Antibody replacements at a helical site on a DUF86 protein

Burying a nonpolar side chain is usually favorable, but burying a charge without a partner is costly. An antibody Fv faces both at once on this DUF86 domain-containing protein from Bacteroidota, where the largely helical site mixes charged and oily residues. Every structure and binding outcome here comes from computation, and nothing was measured.

Target: MPPKEVLKYILDIESLIKELENVISLHAGDYTKFSSNFMAVRTVERDLEIIGEAVRKLKEIDPHLKISGYKQIIGLRNMIVHAYDSIDPTTLWRILLKDIPVLKEEIKEIKK

Starting design: VH: EVKLVESGGGLVKLGGSLKLSCAASGFTFSSYFMSWVRQTPEKRLELVAAISSYGDSTYYPDTVKGLFTISRDNAKNTLYLQMSRLKSEDTALYYCTRAIRGWLSGDALEYWGQGTSVTVSS VL: DIVLTQSTSSLSASLGDRVTITCRASQDISNYLSWYQQRPDGTVKLLIYYADDLASGVPSRFSGSGSGTDYSLTITNLEQEDIATYFCQQDKGPLRYTFGGGTKLEIK

Numbering is sequential along each chain rather than by an antibody convention. Each variant is built on and compared with the current lead, initially the starting design.

Problem. Light-chain Tyr32 hydrogen-bonds to target Thr91 and lies against Arg94. Light-chain Lys92 forms a salt bridge with target Asp88 and a backbone hydrogen bond to Arg94. What does Tyr32→Phe + Lys92→Leu do?

Solution. The pair is predicted to be strongly deleterious, and no reliable complex emerges. Losing the hydroxyl and the charge probably removes polar anchors, though their shares cannot be separated.

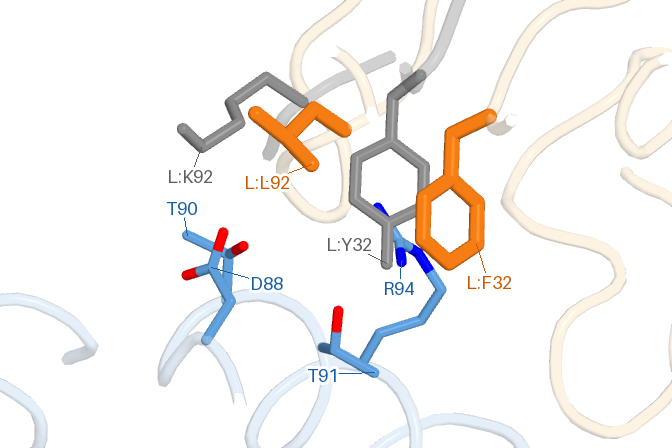
Light-chain Tyr32→Phe + Lys92→Leu near target Asp88, Thr91 and Arg94, with old side chains gray, new ones orange and target residues blue. Each close-up shows one of several predicted models, with close polar atoms joined by dashes; a bond that most other predictions lack is treated as absent in the text.

Problem. Light-chain Gly93 grazes target Arg94, while light-chain Tyr97 has no consistent target contact. How does Gly93→Ser + Tyr97→Ala fare?

Solution. It is predicted to bind worse, with an uncertain pose. Tyr97 may support the loop from within the antibody, but neither replacement is isolated.

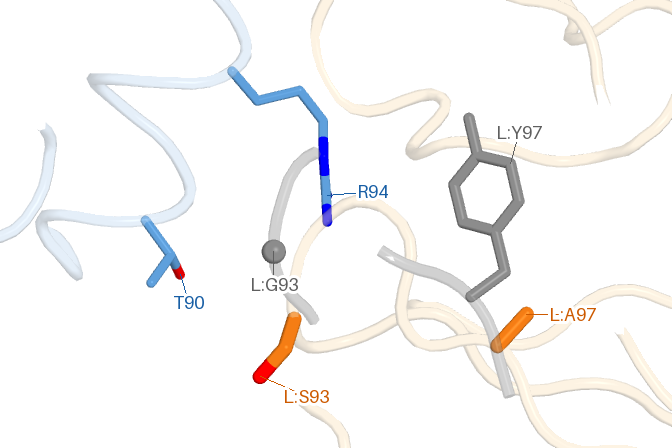
Light-chain Gly93→Ser + Tyr97→Ala near target Thr90 and Arg94.

Problem. Heavy-chain Ser53, in CDR-H2, makes no lasting target contact. What follows from Ser53→Pro?

Solution. The variant is far inferior by the score and cannot be placed confidently. Proline restricts the backbone and lacks an amide hydrogen, so it may distort the loop.

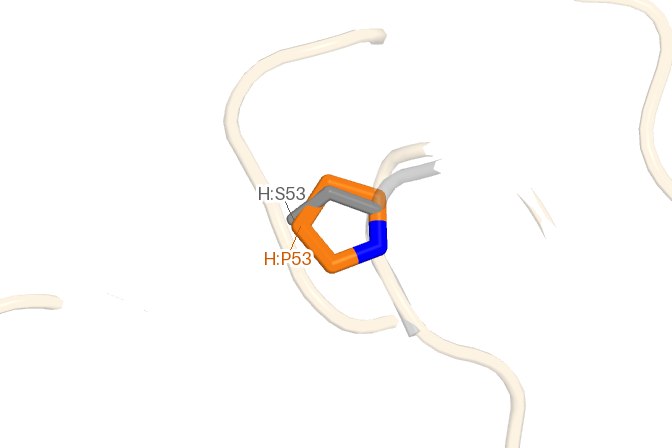
Heavy-chain Ser53→Pro laid onto the earlier pose, with no target residue close enough to draw.

Problem. Heavy-chain Ser57 brushes target Leu97. What is the effect of Ser57→Ala?

Solution. It is predicted to be beneficial and becomes the current lead. Alanine still only brushes Leu97, while light-chain Pro94 gains contact with target Arg94. A methyl group may suit the neighboring leucine, but the contacts explain little.

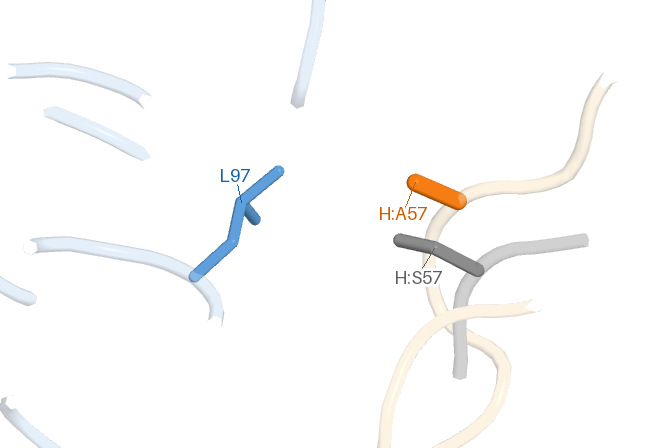
Heavy-chain Ser57→Ala beside target Leu97.

Problem. Heavy-chain Phe33 rests on target Leu97 and Lys98, and heavy-chain Tyr54 on target Pro101. How does Phe33→Leu + Tyr54→Lys compare?

Solution. Predicted binding is worse. Leucine keeps only Lys98, and the new lysine sits near target Lys104. Repulsion and lost packing plausibly outweigh gains elsewhere, including a hydrogen bond from heavy-chain Ser31 to target Glu105.

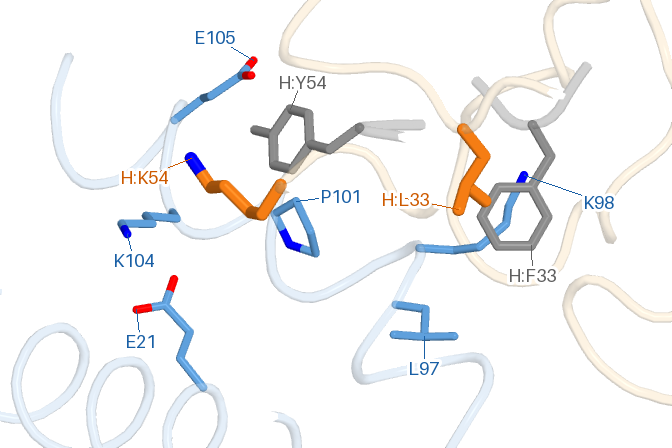
Heavy-chain Phe33→Leu + Tyr54→Lys near target Leu97, Lys98, Pro101 and Lys104.

Problem. Light-chain Leu95, in CDR-L3, has no regular contact with the target. What does Leu95→Phe do?

Solution. The replacement is predicted to be deleterious. The ring finds no steady partner, and light-chain Pro94 loses its packing on target Arg94, perhaps because the loop shifts.

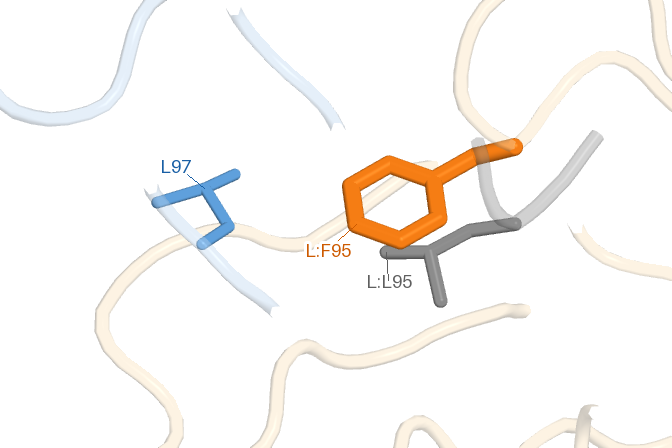
Light-chain Leu95→Phe near target Leu97.

Problem. Heavy-chain Trp103, in CDR-H3, nestles among target Gln72, Ile73, Leu76, Ile95, Asp99, Ile100 and Leu103. What happens with Trp103→Tyr?

Solution. This variant is inferior by the score. Tyrosine retains only Gln72 and Ile95, suggesting that its smaller ring underfills a mostly hydrophobic pocket.

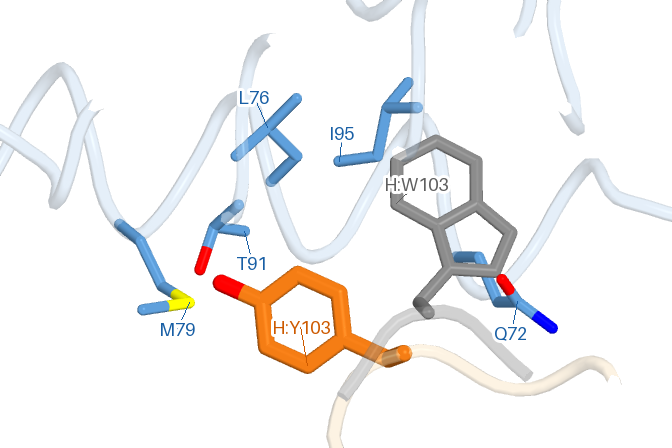
Heavy-chain Trp103→Tyr near target Gln72, Leu76 and Ile95, with the old binder laid onto the new pose.

Problem. Heavy-chain Phe33 covers target Leu97 and Lys98, and light-chain Tyr32 hydrogen-bonds to target Thr91. What comes of Phe33→Trp + Tyr32→Phe?

Solution. The pair is predicted to bind worse. Tryptophan keeps the same partners, whereas the new phenylalanine only skims target Thr91 and Arg94. The missing hydroxyl is a reasonable suspect, although tryptophan's bulk could also matter.

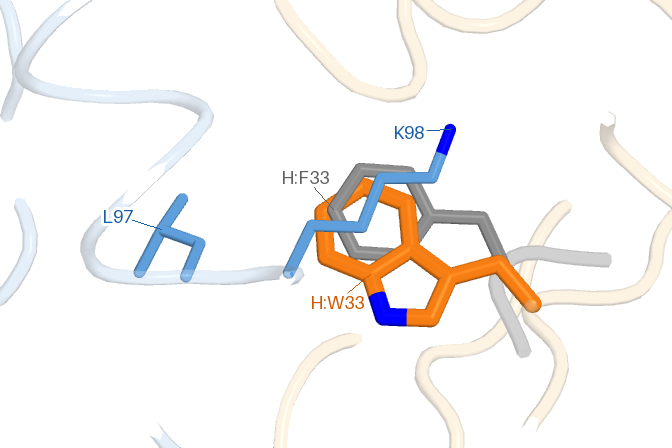
Heavy-chain Phe33→Trp against target Leu97 and Lys98.

Problem. Heavy-chain Phe33 lies on target Leu97 and Lys98, and heavy-chain Ala57 lightly touches Leu97. How does Phe33→Leu + Ala57→Ser fare?

Solution. The combination is predicted to be neutral, so the current lead stays. Leucine holds both partners, and Ser57 and heavy-chain Ser53 hydrogen-bond to the backbone of target Gly29 and Leu97, respectively. A backbone bond to target Lys98 moves from heavy-chain Ile100 to Gly102. Gains and losses may cancel, so alanine's advantage could depend on context.

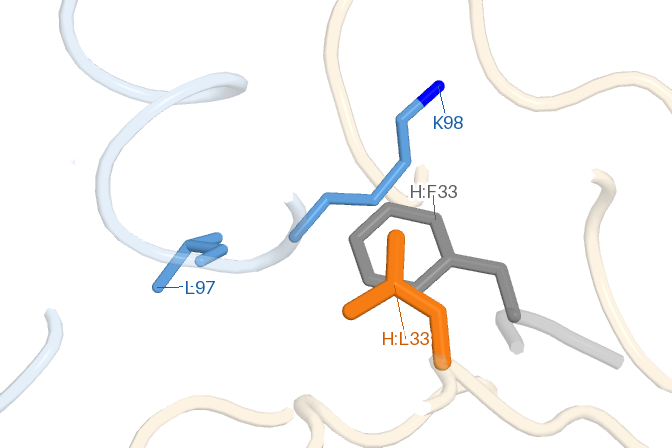
Heavy-chain Phe33→Leu against target Leu97 and Lys98.

Problem. The backbone of heavy-chain Gly106 hydrogen-bonds to target Lys98. What does Gly106→Tyr do?

Solution. It is predicted to bind far worse, leaving no dependable pose. This part of CDR-H3 probably lacks room for a ring or needs a conformation that favors glycine.

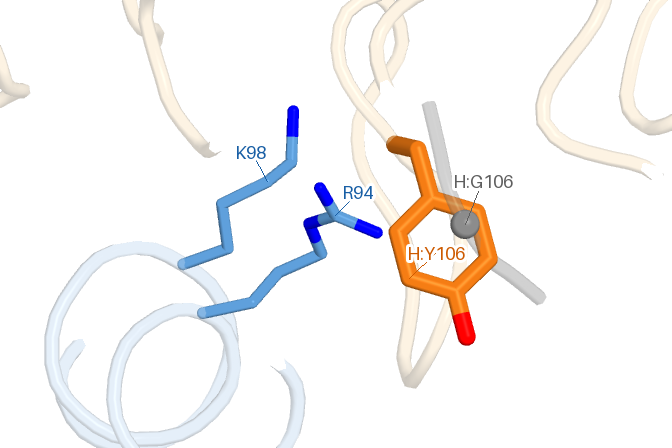
Heavy-chain Gly106→Tyr near target Arg94 and Lys98.

Problem. Heavy-chain Asp56 makes glancing contact with target Leu97. What follows from Asp56→Asn?

Solution. The variant is superior by the score and becomes the current lead. Asparagine lightly touches target Ile24, Gly29 and Leu97. A neutral amide is probably cheaper than a carboxylate to shield from water beside these nonpolar residues.

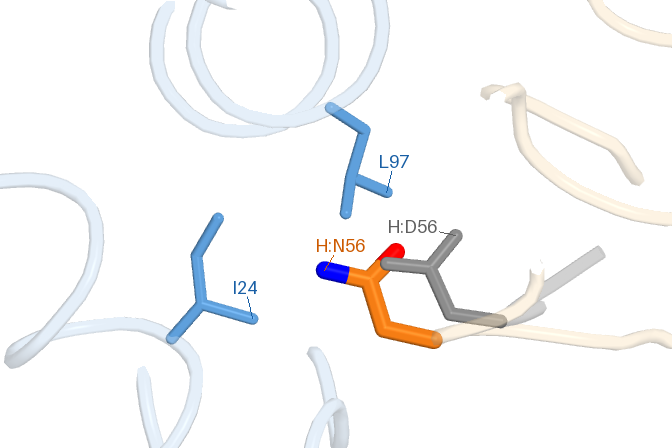
Heavy-chain Asp56→Asn near target Ile24 and Leu97.

Problem. Heavy-chain Ser31 just reaches target Val102, and light-chain Gly93 just reaches target Arg94. How does Ser31→Thr + Gly93→Ile compare?

Solution. Predicted binding is better, and both replacements enter the current lead. Threonine packs against Val102 and isoleucine against target Tyr31. Heavy-chain Ser52, Ser53 and Tyr54 gain packing on target Leu97, Pro101 and Lys104, respectively, although heavy-chain Trp103 loses target Leu76. Added nonpolar surface probably helps, but neither replacement earns separate credit.

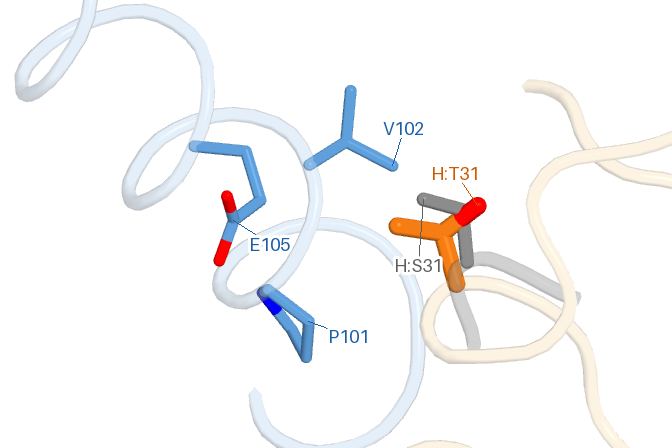
Heavy-chain Ser31→Thr near target Pro101, Val102 and Glu105.

Problem. Heavy-chain Ser53 now sits against target Pro101, and light-chain Leu95 grazes target Leu97. What does Ser53→Arg + Leu95→Ile do?

Solution. The pair is predicted to be deleterious. Arginine keeps Pro101 and adds a salt bridge to target Glu105, while isoleucine makes no steady contact. Heavy-chain Thr31, Ser52 and Tyr54 lose packing, which may cost more than the new ion pair returns.

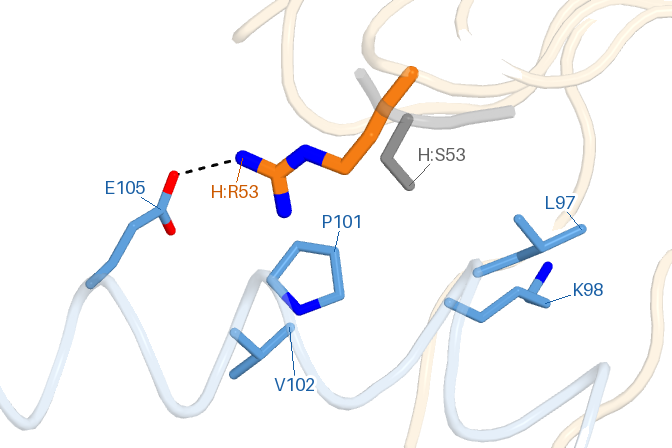
Heavy-chain Ser53→Arg near target Pro101, Val102 and Glu105.

Problem. Heavy-chain Phe33 contacts target Leu97 and Lys98, and heavy-chain Arg101 leans on target Val102. What comes of Phe33→Ile + Arg101→Leu?

Solution. It is inferior by the score. Leucine preserves the Val102 contact, but isoleucine reaches only Lys98. Poorer coverage of Leu97 by this position may contribute, despite light-chain Leu95 now packing there.

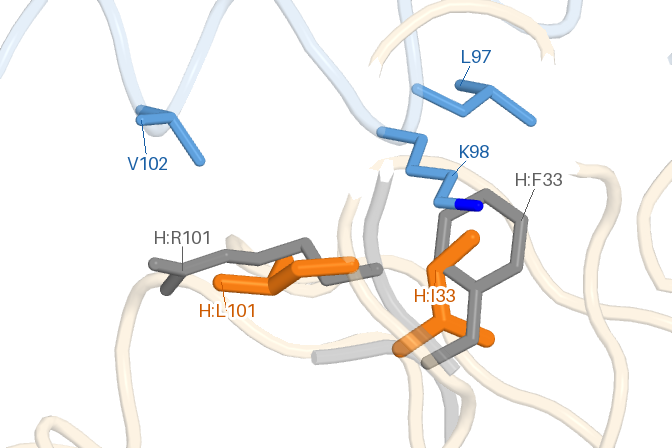
Heavy-chain Phe33→Ile + Arg101→Leu near target Leu97, Lys98 and Val102.

Problem. Heavy-chain Ser53 and Arg101 rest on target Pro101 and Val102, respectively. How does Ser53→Pro + Arg101→Leu fare?

Solution. The variant is predicted to bind worse. Proline merely brushes target Leu97, leucine skims Lys98 and Val102, and heavy-chain Thr31 loses its packing on Val102. Loop distortion by proline would fit the earlier result, though leucine may share the cost.

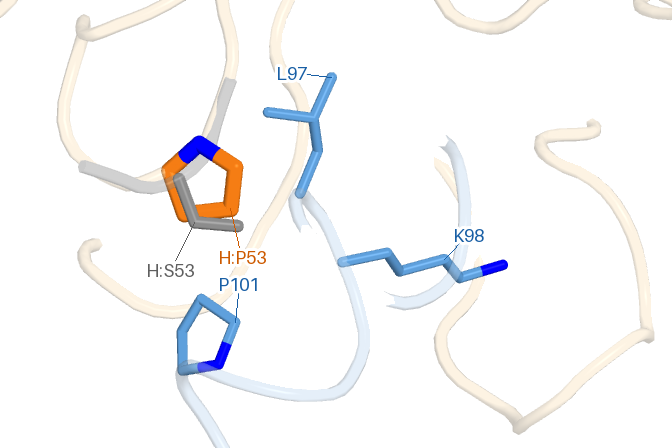
Heavy-chain Ser53→Pro near target Leu97, Lys98 and Pro101.

Problem. Heavy-chain Ala108, in CDR-H3, has no persistent target contact. What is the effect of Ala108→Gly?

Solution. It is predicted to be neutral and is not carried forward. Glycine also stays clear of the target, so the methyl group seems to matter little.

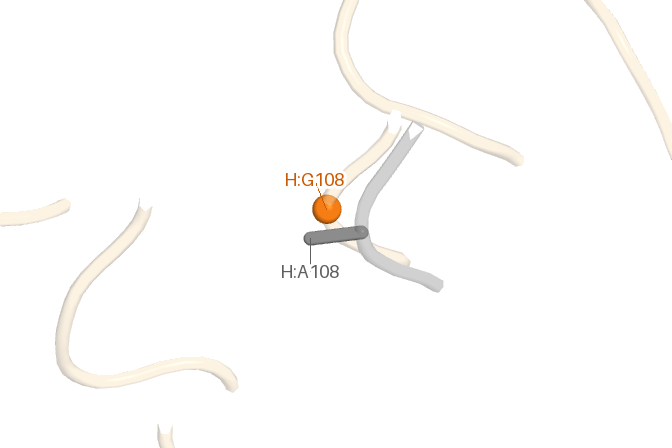
Heavy-chain Ala108→Gly, with no target residue close enough to draw.

The best design overall carries heavy-chain Ser31→Thr + Asp56→Asn + Ser57→Ala and light-chain Gly93→Ile. It is predicted to bind far better than the starting design, with a confidently modelled interface.

Final design: VH: EVKLVESGGGLVKLGGSLKLSCAASGFTFSTYFMSWVRQTPEKRLELVAAISSYGNATYYPDTVKGLFTISRDNAKNTLYLQMSRLKSEDTALYYCTRAIRGWLSGDALEYWGQGTSVTVSS VL: DIVLTQSTSSLSASLGDRVTITCRASQDISNYLSWYQQRPDGTVKLLIYYADDLASGVPSRFSGSGSGTDYSLTITNLEQEDIATYFCQQDKIPLRYTFGGGTKLEIK

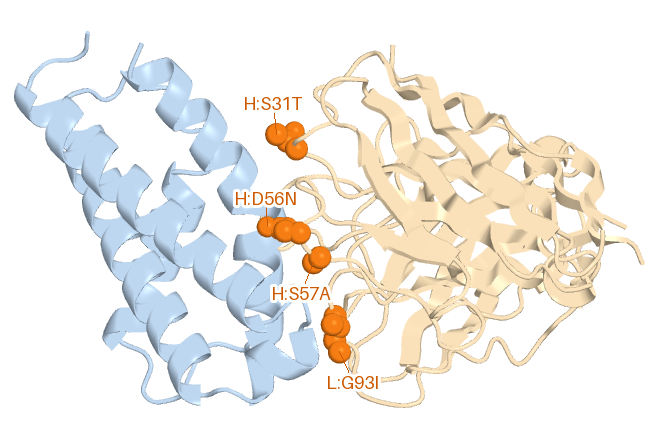
The final complex, with the target pale blue, the binder pale orange and side chains that differ from the start as orange spheres.

The predictions favor a polar grip on target Arg94 and Lys98. Heavy-chain Asp107 forms salt bridges with both, the backbone of heavy-chain Ile100 and Gly106 holds Lys98, and light-chain Asp91 pairs with Arg94. Light-chain Lys92 and Arg96 supply positive charge for target Asp88 and Asp30, and light-chain Tyr32 lies against Arg94. Much of this network was never varied alone.

For packing, they favor tryptophan at heavy-chain 103 beside target Ile73 and Ile95, and phenylalanine or possibly leucine at heavy-chain 33 over target Leu97 and Lys98. Around the rim, they favor uncharged residues: heavy-chain Thr31, Ser53, Tyr54, Asn56 and Ala57, and light-chain Ile93.

They disfavor proline at heavy-chain 53, tyrosine at heavy-chain 103 or 106, and phenylalanine at light-chain 95. With less certainty, since these came in pairs, they also argue against placing a positive charge beside target Lys104, removing the polar groups of light-chain Tyr32 and Lys92, and trading close packing for a peripheral salt bridge.